An arginine in a surface loop stands out at this site on a bacterial cupin type-2 domain-containing protein, among strands rich in threonine and valine. The binder is an antibody Fv, numbered sequentially along each chain.

Target: MEVIPRNPEAATEILPGVFKTPKVKTDALEVLELEIMPGAALDPHDMPCFVTFFAIEGTGTFTYGDRVVTVPAGDMVRANTGTERFWANRGTTKLRLLVVKSLGEK

Starting design: VH: EVQLVESGGGLVQPGGSLRLSCAASGFTSGYYSSHWVRQAPGKGLEWVASIDLQDGDKSYADSVKGRFTISADTSKNTAYLQMNSLRAEDTAVYYCARYDLAYANQDNPPDSADYWGQGTLVTVSS VL: DIQMTQSPSSLSASVGDRVTITCRASQSIYNFLAWYQQKPGKAPKLLIYSAKKLLSGVPSRFSGSRSGTDFTLTISSLQPEDFATYYCQQYFWGYTFGQGTKVEIK

The two are predicted to dock like this:
């Protein structure tokens, strides 16, 4: 049994206004937090693995191919490989996401 | 039937205050934002303010920051715009609008993602 | 605020003409761009969202396109009912409208 504290001091800025904090990495999964400041967005990208997102705080805009969805705190998004996607924070408060990469899943 | 009805417009002197209301009816349970958009006589549209009706996040145009406050009472299905320190350039028809924030989540897009009232006139004049 | 520069401010065209209206954003807004139609004495009506996606019930003669921060609304064959003023609106950060384009039918 392992408890992994939040540890915001480990955050690194990967893009302007986008911060990543690692939590767990195993052969089967990787877990991290993304913090996206107001007006910030990730670059459009695909992923080589299945990814689950949970909105911890704030409201995000998730673009997935031709679909654009609004994701408030408490909601979850599950995304397959093969489709371009990105998060944007179009709100005025911080967006915080838990990100789970399923490294053995498609 | 989906309906937005604005009220509270009228004539006011510069420096005065008005409170606009936007009563909504017929909306399904869902995820919406509420907006105020104004149009001065013979001019184009200008967005004024918005509020996310789920998380309460508010946003304002630079032209009204510090003078106008948007709010909502979800139990009454009503949004408000408190307008203080009014100026002649605030004279306009004020529309309330709602946007369905979750329409892209559907397999079939809806016939409409935006809903508008008919507007209420605010005149700021000495 | 993100500025939207819309042109032309007005145009006159005949039934059947191809009409193009352009907007330029002052910074990247990705595909967070909408087009509205407003007829005299009426509230605006959304035609296109996400730069290119038509709402259900919007005639297929309307189309939107994007090249970087430049966006175009095209009416492929102008009809009498298309007499109106058209506005672009960015909704990436805030909700800024362009100045509008009045389309007059000869």

All structures and binding changes here come from a model's predictions, not from measurement. Each mutant is made from, and compared with, the template, the best design so far. Binder residues are marked VH or VL; unmarked residues belong to the target.

## Mutant 1

What happens with VH D52→R in CDR-H2 and VH N108→D in CDR-H3?

Result: Predicted affinity increases. VH D52 only grazes T59, whereas the longer arginine packs against it. VH D108 now brushes the oppositely charged R67, while VH Y31 loses T70. Either replacement could explain the gain, and both enter the template.

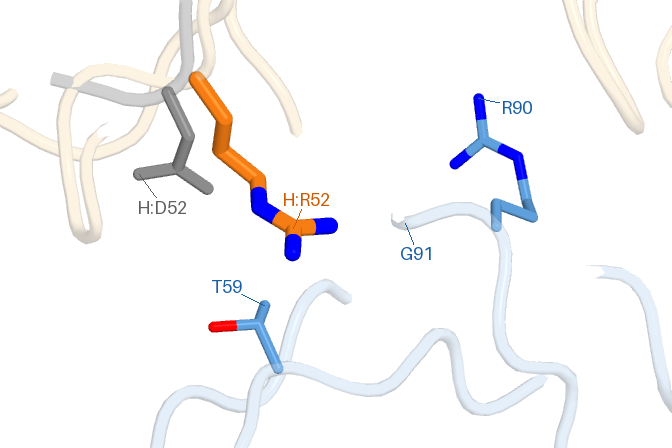
VH D52→R near T59, R90 and G91, with the old side chain gray, the new one orange and target residues blue. Here and below, any dashes link polar atoms that lie close in one sampled model; the discussion ignores those that don't recur across predictions.

## Mutant 2

How do VH R52→E, VH D57→T, VH D108→V and VL F32→W fare together?

Result: Computed binding drops sharply, and the model cannot place the antibody reliably. In the template, VH R52 rests on T59, VH D57 hydrogen-bonds to T92, and VL F32 lies against T61, V68 and R90. Disturbing any of these could be responsible.

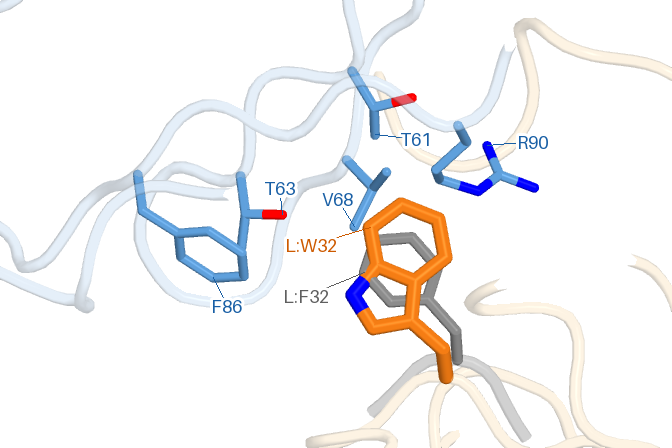
VL F32→W overlaid on the template's pose, with T61, V68 and R90.

## Mutant 3

What about VH Y31→R in CDR-H1 with VH R52→F?

Result: The modelled interaction gets much weaker. The original side chains pack against P72 and T59, respectively; with no dependable pose, what their successors touch is unknown.

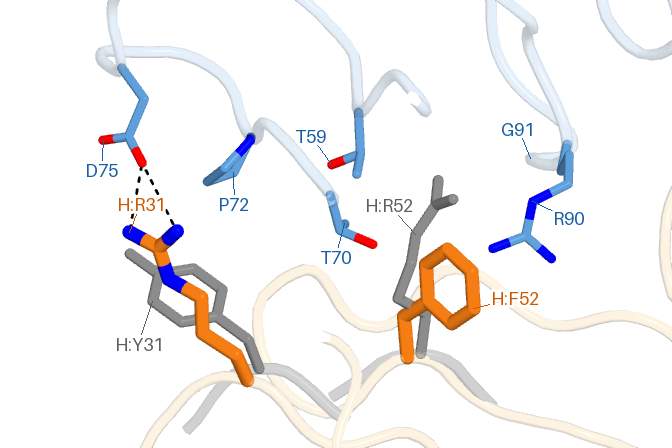
VH Y31→R and VH R52→F with T59, P72 and D75.

## Mutant 4

What do VL Y91→S and VL F92→L do in CDR-L3?

Result: This mutant is predicted to bind more tightly and becomes the template. VL S91 keeps the backbone hydrogen bond to R90, while VL L92 merely skims that arginine, where phenylalanine packed on it and A41. VH D111 gains a salt bridge to R90, and VL W93 trades P38 and G91 for A40 and A41. Smaller side chains may let the loops settle better around the arginine.

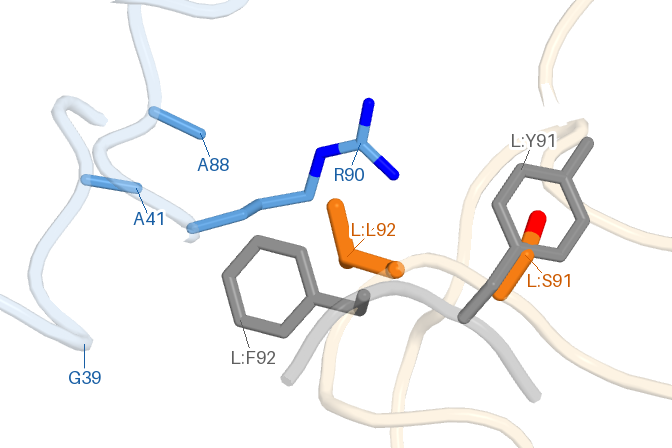
VL Y91→S and VL F92→L beside A41, A88 and R90.

## Mutant 5

How does CDR-H3 respond to VH L101→Y and VH D111→Q?

Result: Predicted affinity decreases greatly, with no trustworthy pose. Neutral glutamine cannot reproduce the salt bridge from VH D111 to R90, a plausible cause. Tyrosine may also fit poorly where VH L101 lightly touches T70.

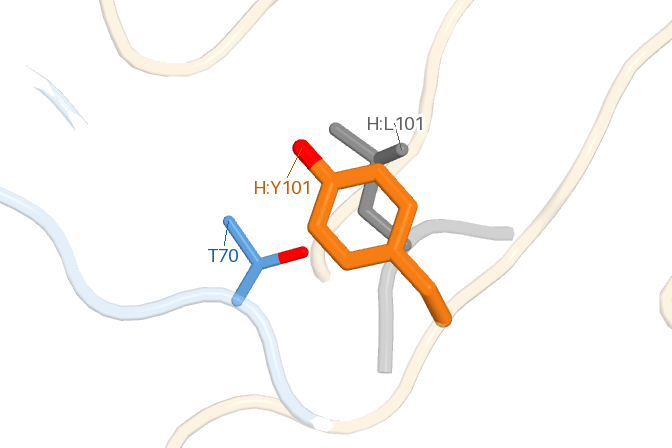
VH L101→Y next to T70.

## Mutant 6

What follows when VH Y31→R is paired with VH N105→D?

Result: Computed binding is essentially unchanged, so the template stays. VH D105 forms a salt bridge to R67 where asparagine had no steady partner, but VH R31 only brushes P72 and D75, giving up tyrosine's packing on P72. VH Y103 exchanges its hydrogen bond to D75 for packing on T70. Gains and losses may cancel.

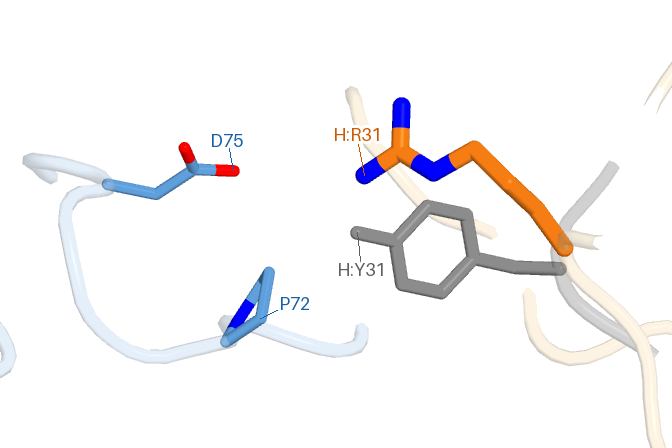
VH Y31→R near P72 and D75.

## Mutant 7

What is the effect of VL F32→M and VL L92→Y?

Result: The mutant comes out far behind in the prediction, its placement uncertain. Flexible methionine may be a poor substitute for the flat ring against T61, V68 and R90, and tyrosine restores bulk beside R90.

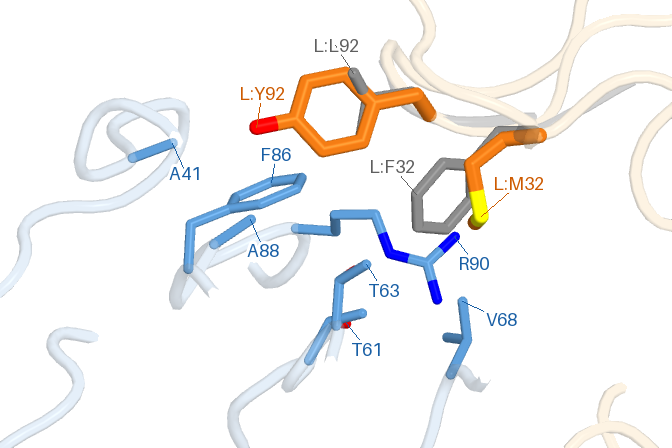
VL F32→M and VL L92→Y overlaid on the template's pose, with T61, V68 and R90.

## Mutant 8

Where do VH Y31→E and VL Y30→W lead?

Result: The modelled interaction gets weaker. VL W30 retains tyrosine's contacts with P44 and F86 and adds T63 and E84, but VH E31 lets go of P72. The VH Q54 hydrogen bond to T59 and VL W93 packing on N89 also disappear, perhaps outweighing the larger ring's reach.

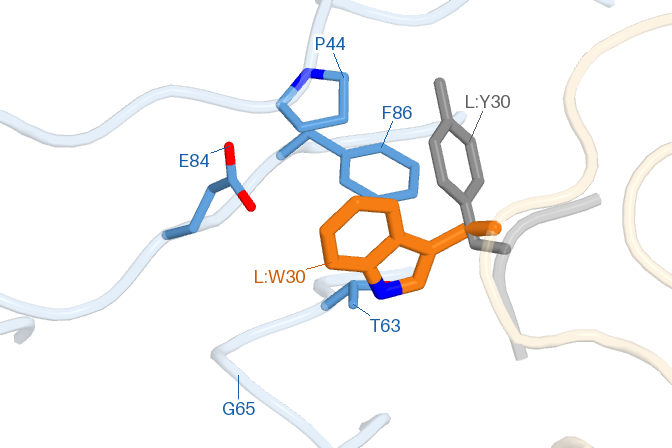
VL Y30→W among P44, T63, E84 and F86.

## Mutant 9

What comes of VH D55→S and VH D57→Y in CDR-H2?

Result: Computed binding goes down steeply, and no reliable pose emerges. In the template, VH D55 hydrogen-bonds to T59, and VH D57 to both the side chain and backbone of T92. Carboxylates suit these donors, which short serine and bulky tyrosine probably cannot engage in the same way.

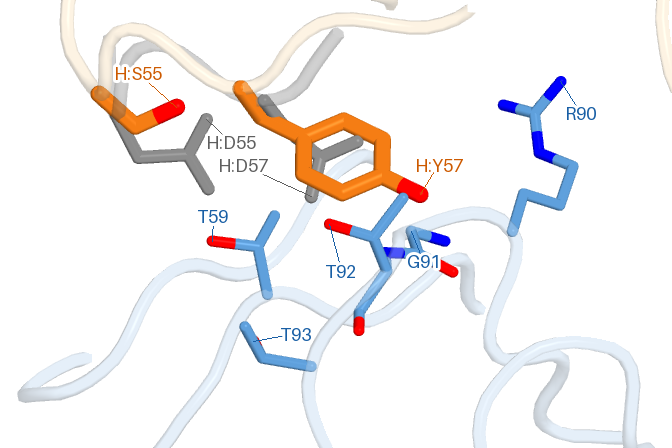
VH D55→S and VH D57→Y overlaid on the template's pose, with T59, G91 and T92.

## Mutant 10

How do VH A102→Y and VH D111→E affect binding?

Result: Predicted affinity decreases. VH E111 preserves the salt bridge and also packs on R90, but VH Y102 loses alanine's backbone hydrogen bond with T70. VH Q54 parts from T59, and VL W93 from N89. Either larger side chain might displace CDR-H3.

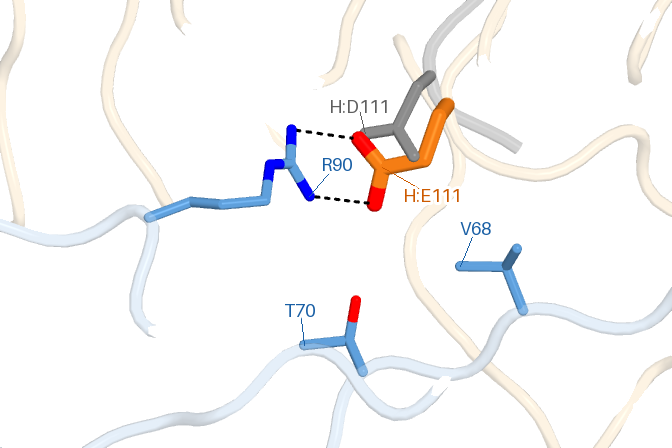
VH D111→E with V68, T70 and R90.

## Mutant 11

What happens with VH Y103→D and VL L92→Y?

Result: This mutant is predicted to bind far more weakly. VH Y103 packs on P72 and hydrogen-bonds to D75; aspartate, short and charged like D75, just grazes V69 and T70. VH Q54 also loses T59. Neither VL Y92 packing on R90 nor a new VH Y31 hydrogen bond to D75 appears to compensate.

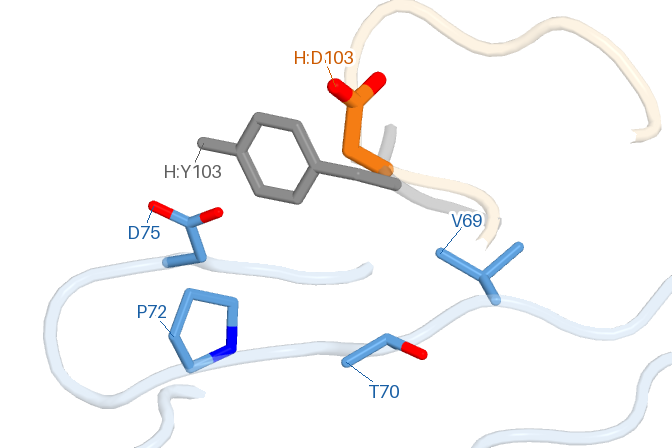
VH Y103→D near V69, T70, P72 and D75.

## Mutant 12

What do VL Y30→N and VL F32→I do in CDR-L1?

Result: The modelled interaction weakens greatly, leaving the pose unresolved. Two rings go at once, one covering P44 and F86, the other T61, V68 and R90. Smaller side chains probably cover this surface less well.

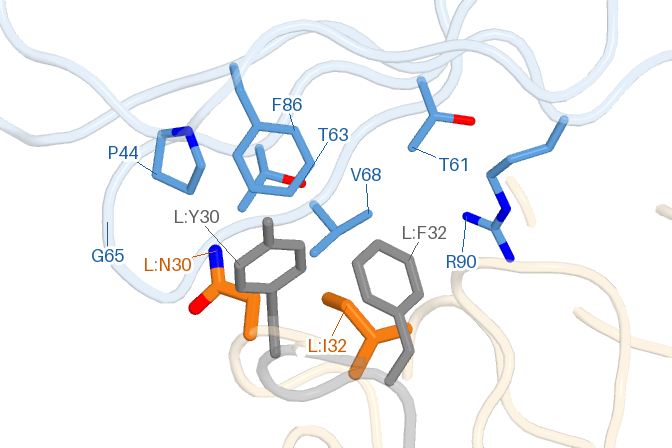
VL Y30→N and VL F32→I with P44, T61, V68, F86 and R90.

## Mutant 13

How does the combination of VH D55→G, VH D57→S, VH Y103→W and VL F32→P fare?

Result: It falls far behind in the prediction, without a credible pose. Side chains contacting T59, T92, P72 and V68 all change together, so no single cause can be identified.

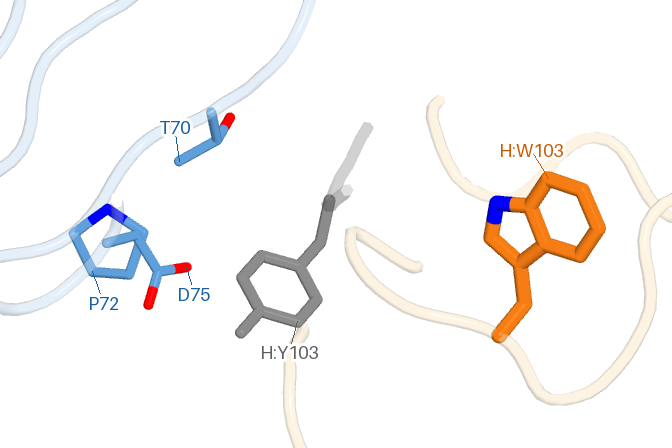
VH Y103→W overlaid on the template's pose, with T70, P72 and D75.

## Mutant 14

What follows from VH S29→L, VH Y31→R, VH N105→D and VL N31→I?

Result: Computed binding goes up, and all four join the template. VL I31 packs against T63, D66 and V68, where asparagine made no lasting contact. VH L29 and VH R31 have no steady partner, VH D105 brushes V69, and VH Y103 again swaps D75 for T70. Since VH R31 and VH D105 together were neutral in mutant 6, isoleucine's nonpolar packing is the likeliest explanation, though it is not isolated.

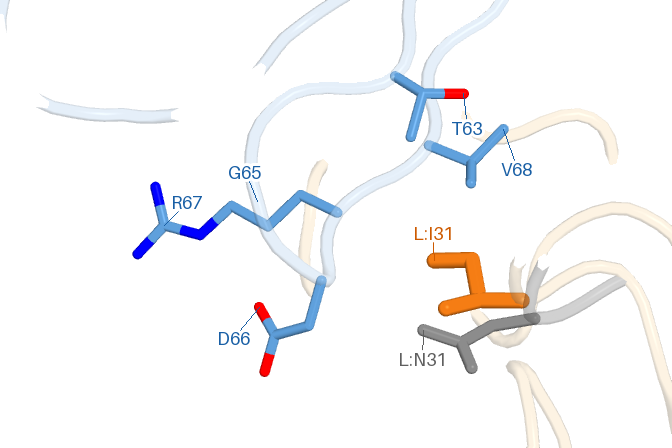
VL N31→I beside T63, D66 and V68.

## Mutant 15

What about VH D105→S with VL S91→F?

Result: Predicted affinity holds about level, and the template is retained. VH S105 grazes V69 just as aspartate does, and VH D111 adds packing on R90. VL F91 keeps the backbone hydrogen bond to R90, which seems indifferent to the side chain.

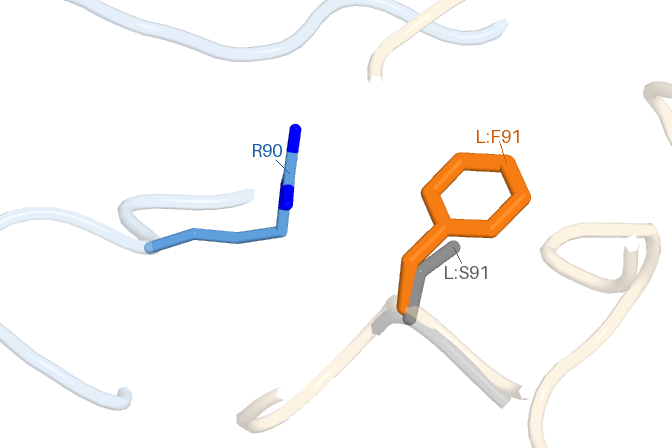
VL S91→F next to R90.

## What the target wants

The best design is mutant 14, which also carries the replacements of mutants 1 and 4. It is predicted to bind far more tightly than the starting design, with a confidently modelled interface.

Final design: VH: EVQLVESGGGLVQPGGSLRLSCAASGFTLGRYSSHWVRQAPGKGLEWVASIRLQDGDKSYADSVKGRFTISADTSKNTAYLQMNSLRAEDTAVYYCARYDLAYADQDDPPDSADYWGQGTLVTVSS VL: DIQMTQSPSSLSASVGDRVTITCRASQSIYIFLAWYQQKPGKAPKLLIYSAKKLLSGVPSRFSGSRSGTDFTLTISSLQPEDFATYYCQQSLWGYTFGQGTKVEIK

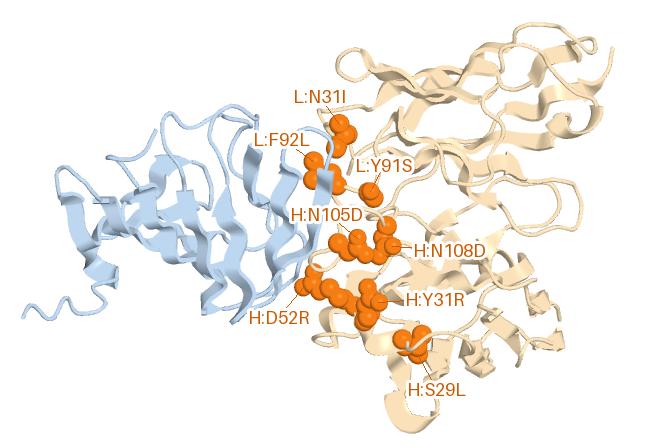
The final complex, target pale blue and binder pale orange, with side chains that differ from the start as orange spheres.

The predictions favor surrounding R90 with an acid at VH 111, a backbone hydrogen bond from VL 91, and the rings of VL F32 and VL W93, with a modest leucine at VL 92. Nearby, they favor nonpolar cover: VL Y30 on P44 and F86, and VL I31 on T63 and V68, while VL K53 pairs with D66.

CDR-H2 does best with VH R52 and VH Q54 at T59 and an aspartate at VH 57 for T92. CDR-H3 holds T70 through the backbone of VH L101 and VH A102, with the VH Y103 ring on T70 and P72. VH 105 and VL 91 appear tolerant.

The predictions argue against replacing VL F32, VH R52 or the CDR-H2 aspartates, neutralizing VH D111, or placing tyrosine at VL 92. Each of these was tried only alongside other replacements, so its individual cost remains an inference.